Scientist: A tryptophan in a helix marks the site on our target, a glutaredoxin domain-containing protein from Paenibacillus.

The target sequence is: MENVIVYTSNNCPHCKQVKGYLTEQGIGFEERNIETNDEFAQQVWDMGVRAVPLTIIGEHRILGMNKLQFNKALNPEA

Our 71-residue starting minibinder is: PPKRRARILVPASDYEEAEEEGIDEEDAYAMVFWRLYDVEASEEELRRILREIRRYYRRRGIRFRIRVSYQ

In silico complex, binder last:
Amino acid sequence: MENVIVYTSNNCPHCKQVKGYLTEQGIGFEERNIETNDEFAQQVWDMGVRAVPLTIIGEHRILGMNKLQFNKALNPEA
Amino acid sequence: PPKRRARILVPASDYEEAEEEGIDEEDAYAMVFWRLYDVEASEEELRRILREIRRYYRRRGIRFRIRVSYQ
Repeated sequence: MENVIVYTSNNCPHCKQVKGYLTEQGIGFEERNIETNDEFAQQVWDMGVRAVPLTIIGEHRILGMNKLQFNKALNPEA
Repeated sequence: PPKRRARILVPASDYEEAEEEGIDEEDAYAMVFWRLYDVEASEEELRRILREIRRYYRRRGIRFRIRVSYQ
């Protein structure tokens, strides 16, 4: 089973859009809010990423709200 | 005075940082950027550091938050 992780922060419109999009697609995900646990912030920092939302789907890393990248990650080749 | 290690997390709506990440300005307003500082400081030194961080963002009109975690 492929796990989906969404790193978020408070007051983050694209974070809300990503969660809404995934929910609309019927896809479960684990939310990791960088403000509730600084270890989540460290994980993103160690990846070299300085912004949220960041979505991890398998080996795909999707920064921001990007439906094309989400579609590729969720529907690889036919 | 004794020094402690602290981690300072500063989430901010900092669209200037968006250019370094290759993010369009329109998207930058919808995302959260943040900085992580790992410091070893006394209480007085930490207070000075936090004051400078607040000054930096306030002078630029950037919304931000600060969380301090001691290690």

How should I read the outcomes?

Colleague: Structures and binding outcomes alike are computational predictions, plausible but not measured. Each step is compared with the parent sequence, the best design so far.

Scientist: What does R35P+R65M do?

Colleague: It ranks far worse. Methionine cannot replace binder Arg65's salt bridge to target Glu35 or its hydrogen bond to target Asn10, while proline may distort the binder's second strand. With no reliable pose, either could be responsible.

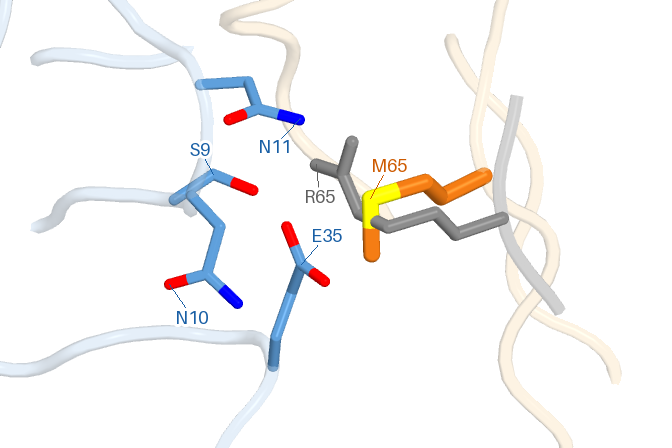
R65M laid onto the earlier pose near target Asn10 and Glu35, with the old side chain gray, the new orange and the target blue. In every panel, a dashed line is a polar contact in that particular model; the text follows the consensus of the predictions, so the two can differ.

Scientist: And R7K+D27S+W34I?

Colleague: Predicted binding is greatly reduced. In the parent sequence, Arg7 pairs with target Asp38 and Glu39, Asp27 touches target His14, and Trp34 nestles among target Ile34, Ala41, Val44, Trp45 and Arg50. Isoleucine may underfill that pocket, but the variant cannot be placed reliably, and no change is isolated.

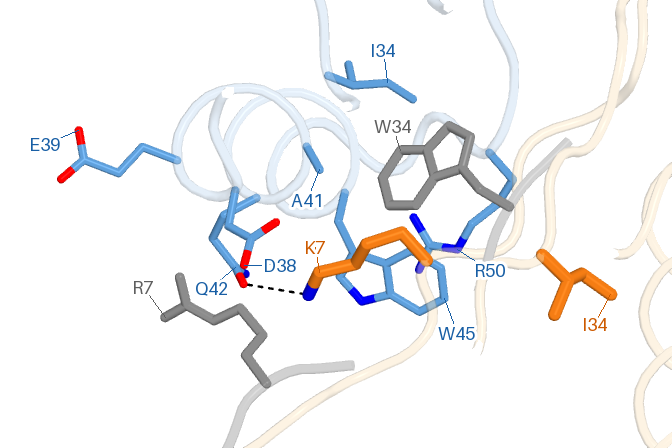
W34I+R7K near target Asp38, Glu39 and Trp45.

Scientist: What about W34Y?

Colleague: It is predicted to boost binding greatly and becomes the parent sequence. Tyrosine keeps most of the packing and the backbone hydrogen bond to target Arg50. It adds hydrogen bonds to the target backbone at Ala41, Trp45 and Val49. The smaller ring, the hydroxyl or both may help.

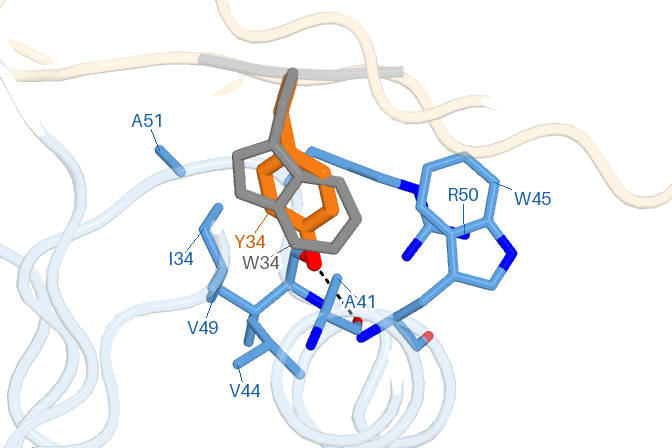
W34Y among target Ala41, Trp45, Val49 and Arg50.

Scientist: How does A30G fare?

Colleague: Predicted binding is essentially unchanged, so the parent sequence stays. Glycine gives up packing against target Pro13 and His14 but keeps the backbone hydrogen bond to His14, suggesting the methyl group is dispensable.

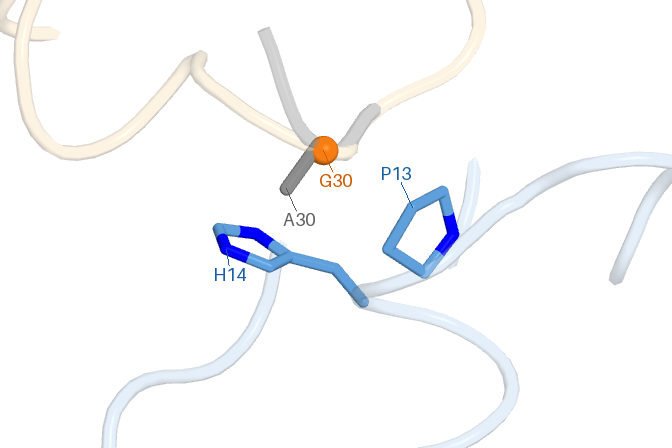
A30G beside target Pro13 and His14.

Scientist: And R7N?

Colleague: The calculation strongly disfavors it, finding no dependable pose. Short, neutral asparagine cannot replace the salt bridges to target Asp38 and Glu39, which probably anchor the binder's first strand.

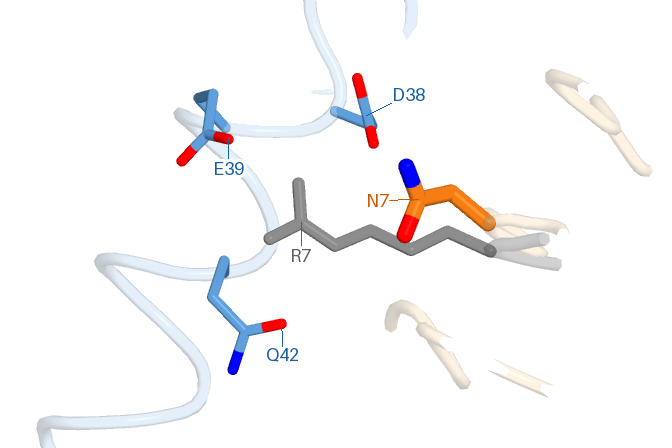
R7N laid onto the earlier pose near target Asp38, Glu39 and Gln42.

Scientist: What happens with R7Y+A30W+R67N?

Colleague: It ranks worse. Binder Tyr7 hydrogen bonds to target Gln42 but forms no salt bridges. Binder Trp30 keeps alanine's contacts, and Asn67 bonds to target Glu35 while losing Thr36. The missing charge at position 7 is a plausible cause, though this step doesn't isolate it.

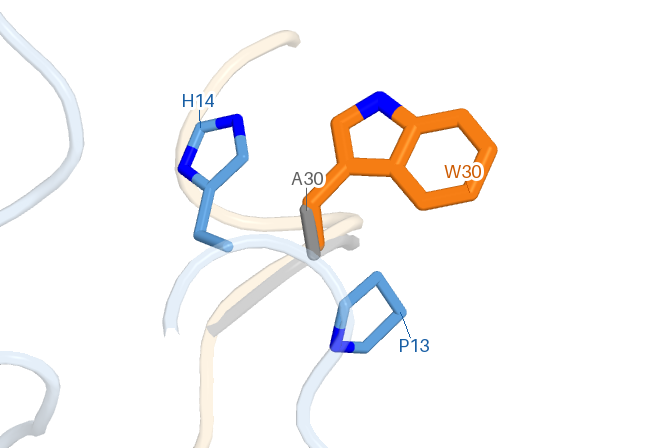
A30W beside target Pro13 and His14.

Scientist: And D27Y+A30G?

Colleague: It ranks about level and isn't kept. Binder Tyr27 reaches target Asn66, and both new residues hydrogen bond to target His14 through their backbones. Trading away the old packing around His14 seems to matter little.

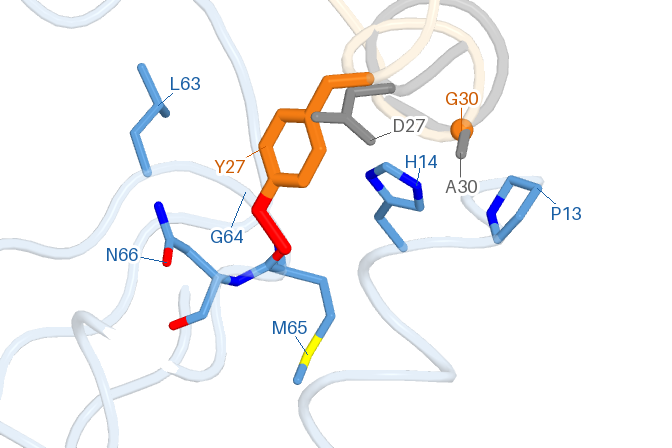
D27Y+A30G near target Pro13, His14 and Asn66.

Scientist: What about E26D+D27N+A30N?

Colleague: This variant is predicted to bind more weakly. Binder position 26 has no lasting contact either way, Asn27 only grazes target His14, and Asn30 retains alanine's contacts. These small differences don't clearly explain the decline.

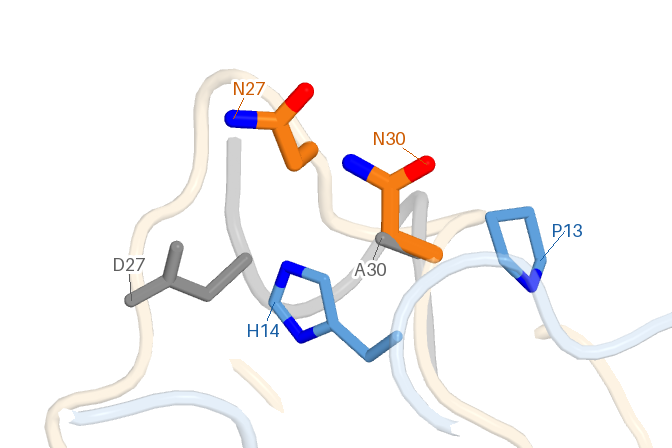
D27N+A30N beside target Pro13 and His14.

Scientist: How does M31I do?

Colleague: It is predicted to diminish binding sharply, leaving no reliable pose. Binder Met31 extends from a loop against target His14, Val52, Pro53, Leu63 and Gly64. Isoleucine is also hydrophobic, but it branches near the backbone and probably cannot follow methionine's flexible path.

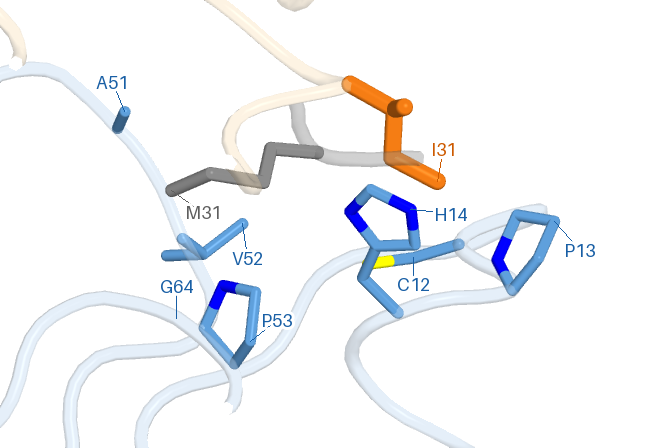
M31I among target His14, Val52, Pro53 and Gly64.

Scientist: And S13V+A30G+Y34F?

Colleague: Predicted binding is improved, and all three enter the parent sequence. Binder Phe34 sheds the hydroxyl's hydrogen bonds yet fills the same pocket, now also packing against target Ala41, so those bonds appear unnecessary. Binder Val13 makes no lasting contact, and A30G alone is neutral. Phenylalanine is a plausible contributor, but its effect isn't isolated.

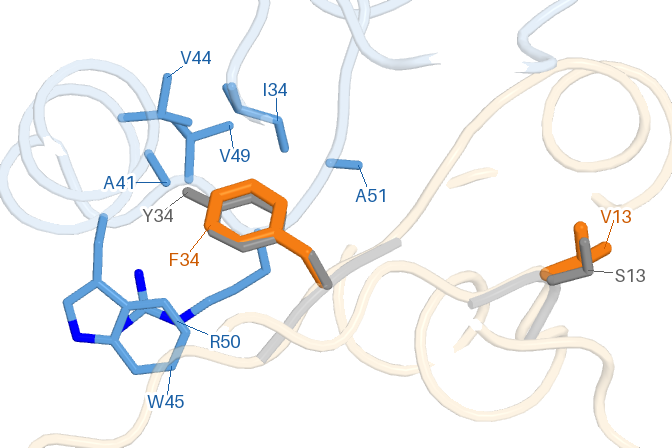
Y34F+S13V, with target Ile34, Ala41, Val44 and Trp45.

Scientist: What does E26T+V32Y+R67Y do?

Colleague: It ranks far worse. Binder Tyr32 keeps valine's contacts with target Ser9, Cys12 and Val52 and adds Asn11. Binder Tyr67 still engages target Glu35, while binder Thr26 has no stable partner. The contacts don't explain the drop, though a bulky ring at 32 might strain the binder's loop.

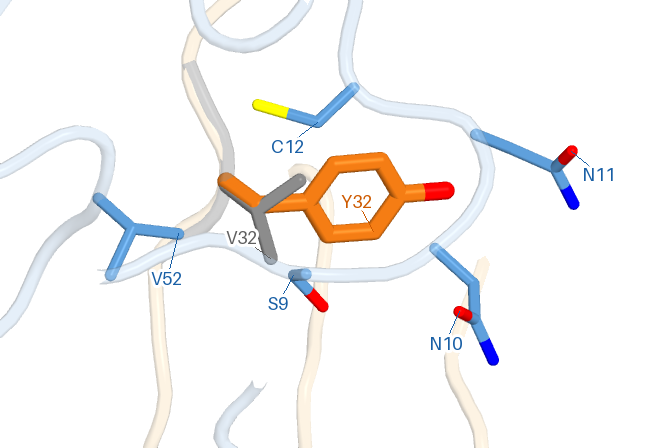
V32Y near target Ser9, Asn11, Cys12 and Val52.

Scientist: And L36R?

Colleague: The calculation disfavors it. Arginine retains leucine's contacts with target Ala41, Gln42 and Trp45 and gains a salt bridge to Asp38, but binder Phe34 loses its contact with Ala41. The extra charge pair apparently cannot repay disturbed hydrophobic packing.

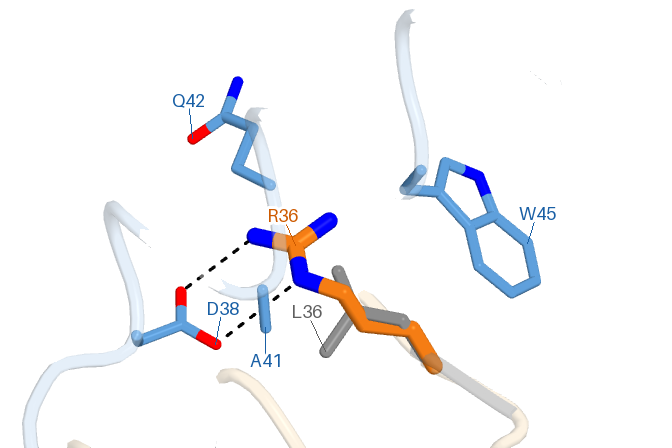
L36R against target Asp38, Ala41, Gln42 and Trp45.

Scientist: What about E21R+R67N?

Colleague: It is predicted to bind more tightly and becomes the parent sequence. Binder Asn67 hydrogen bonds to target Glu35, and binder Ser69 gains a bond to target Asp38. Binder Arg21 rests against target Arg50 despite their like charges. The third strand's new bonds may outweigh that repulsion, but neither change can take sole credit.

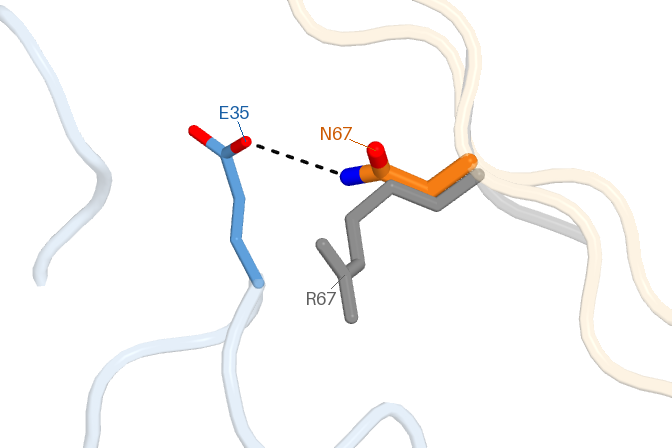
R67N beside target Glu35.

Scientist: How does M31S+R35K fare?

Colleague: Predicted binding is reduced. Binder Ser31 hydrogen bonds to target His14 but abandons Leu63 and Gly64, and binder Arg21 and Asn67 lose their contacts too. Lysine, like arginine, only brushes target Trp45, so losing methionine is the likelier cause.

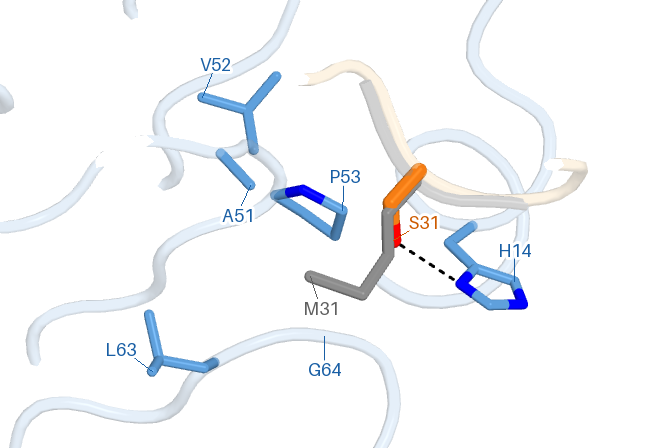
M31S near target His14, Leu63 and Gly64.

Scientist: And R21Y+Y29P+S69T?

Colleague: It ranks about the same, and the parent sequence stands. Binder Tyr21 removes the like-charge pairing, bonds to the backbone of target Arg50 and touches Leu63. Binder Thr69 swaps a hydrogen bond for packing at target Asp38, and binder Pro29 skims target Pro13. Gains and losses may cancel.

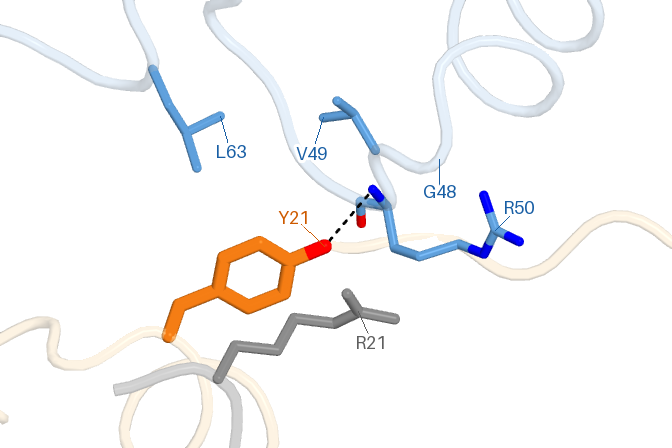
R21Y near target Arg50 and Leu63.

Scientist: What happens with F33M+F34Y+N67Y?

Colleague: It is predicted to diminish binding. Binder Met33 still touches target Ala51, binder Tyr34 bonds to the target backbone at Ala41 and Trp45, and binder Tyr67 engages target Glu35. However, binder Leu9 loses its packing against target Ile34 and Glu35. That may matter, but no single change can be blamed.

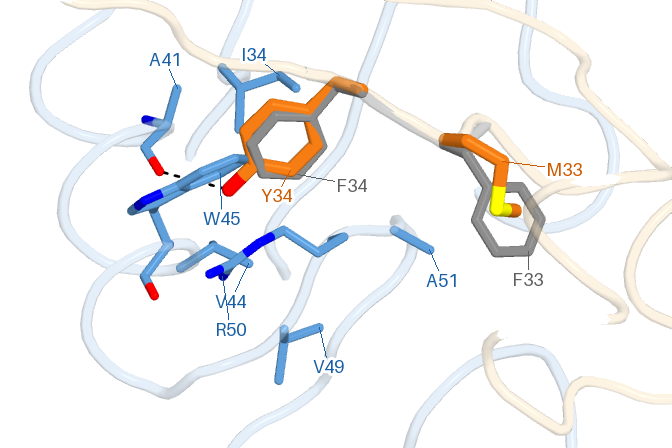
F33M+F34Y near target Ala41, Trp45 and Ala51.

Scientist: Which design comes out best?

Colleague: The one carrying S13V+E21R+A30G+W34F+R67N, which ranks far better than the start and has a confidently predicted interface.

Its sequence is: PPKRRARILVPAVDYEEAEERGIDEEDAYGMVFFRLYDVEASEEELRRILREIRRYYRRRGIRFRINVSYQ

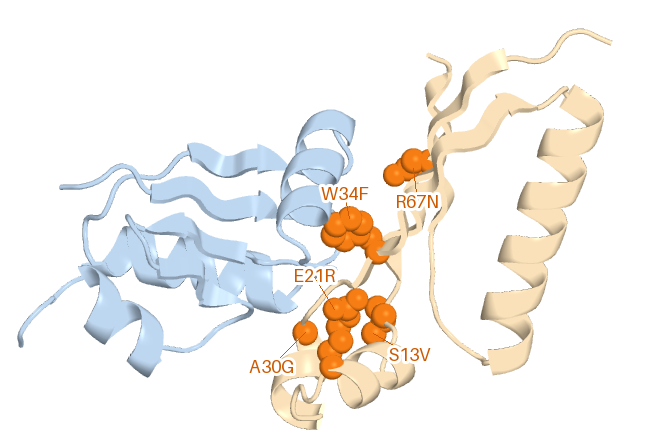
The final complex, with the target pale blue, the binder pale orange and side chains that differ from the start as orange spheres.

Scientist: So what does this target want from a binder?

Colleague: The predictions favor a single aromatic ring at binder position 34, in the pocket beside target Trp45. Tyrosine ranks far above tryptophan, and the best design has phenylalanine. They also favor binder Arg7 facing target Asp38 and Glu39, flexible methionine at binder position 31, and leucine over arginine at 36. Backbone hydrogen bonds from binder positions 30, 32 and 34 to target His14, Val52 and Arg50 run through this core. Support for binder Val32 and Asn67 is less direct, coming from combined changes, while position 30 accepts alanine or glycine.

The predictions argue against removing the charge at 7, branching or shortening residue 31 and, more tentatively, placing a large ring at 32 or proline at 35. An added hydrogen bond or salt bridge does not assure better predicted binding, especially when nearby packing is lost.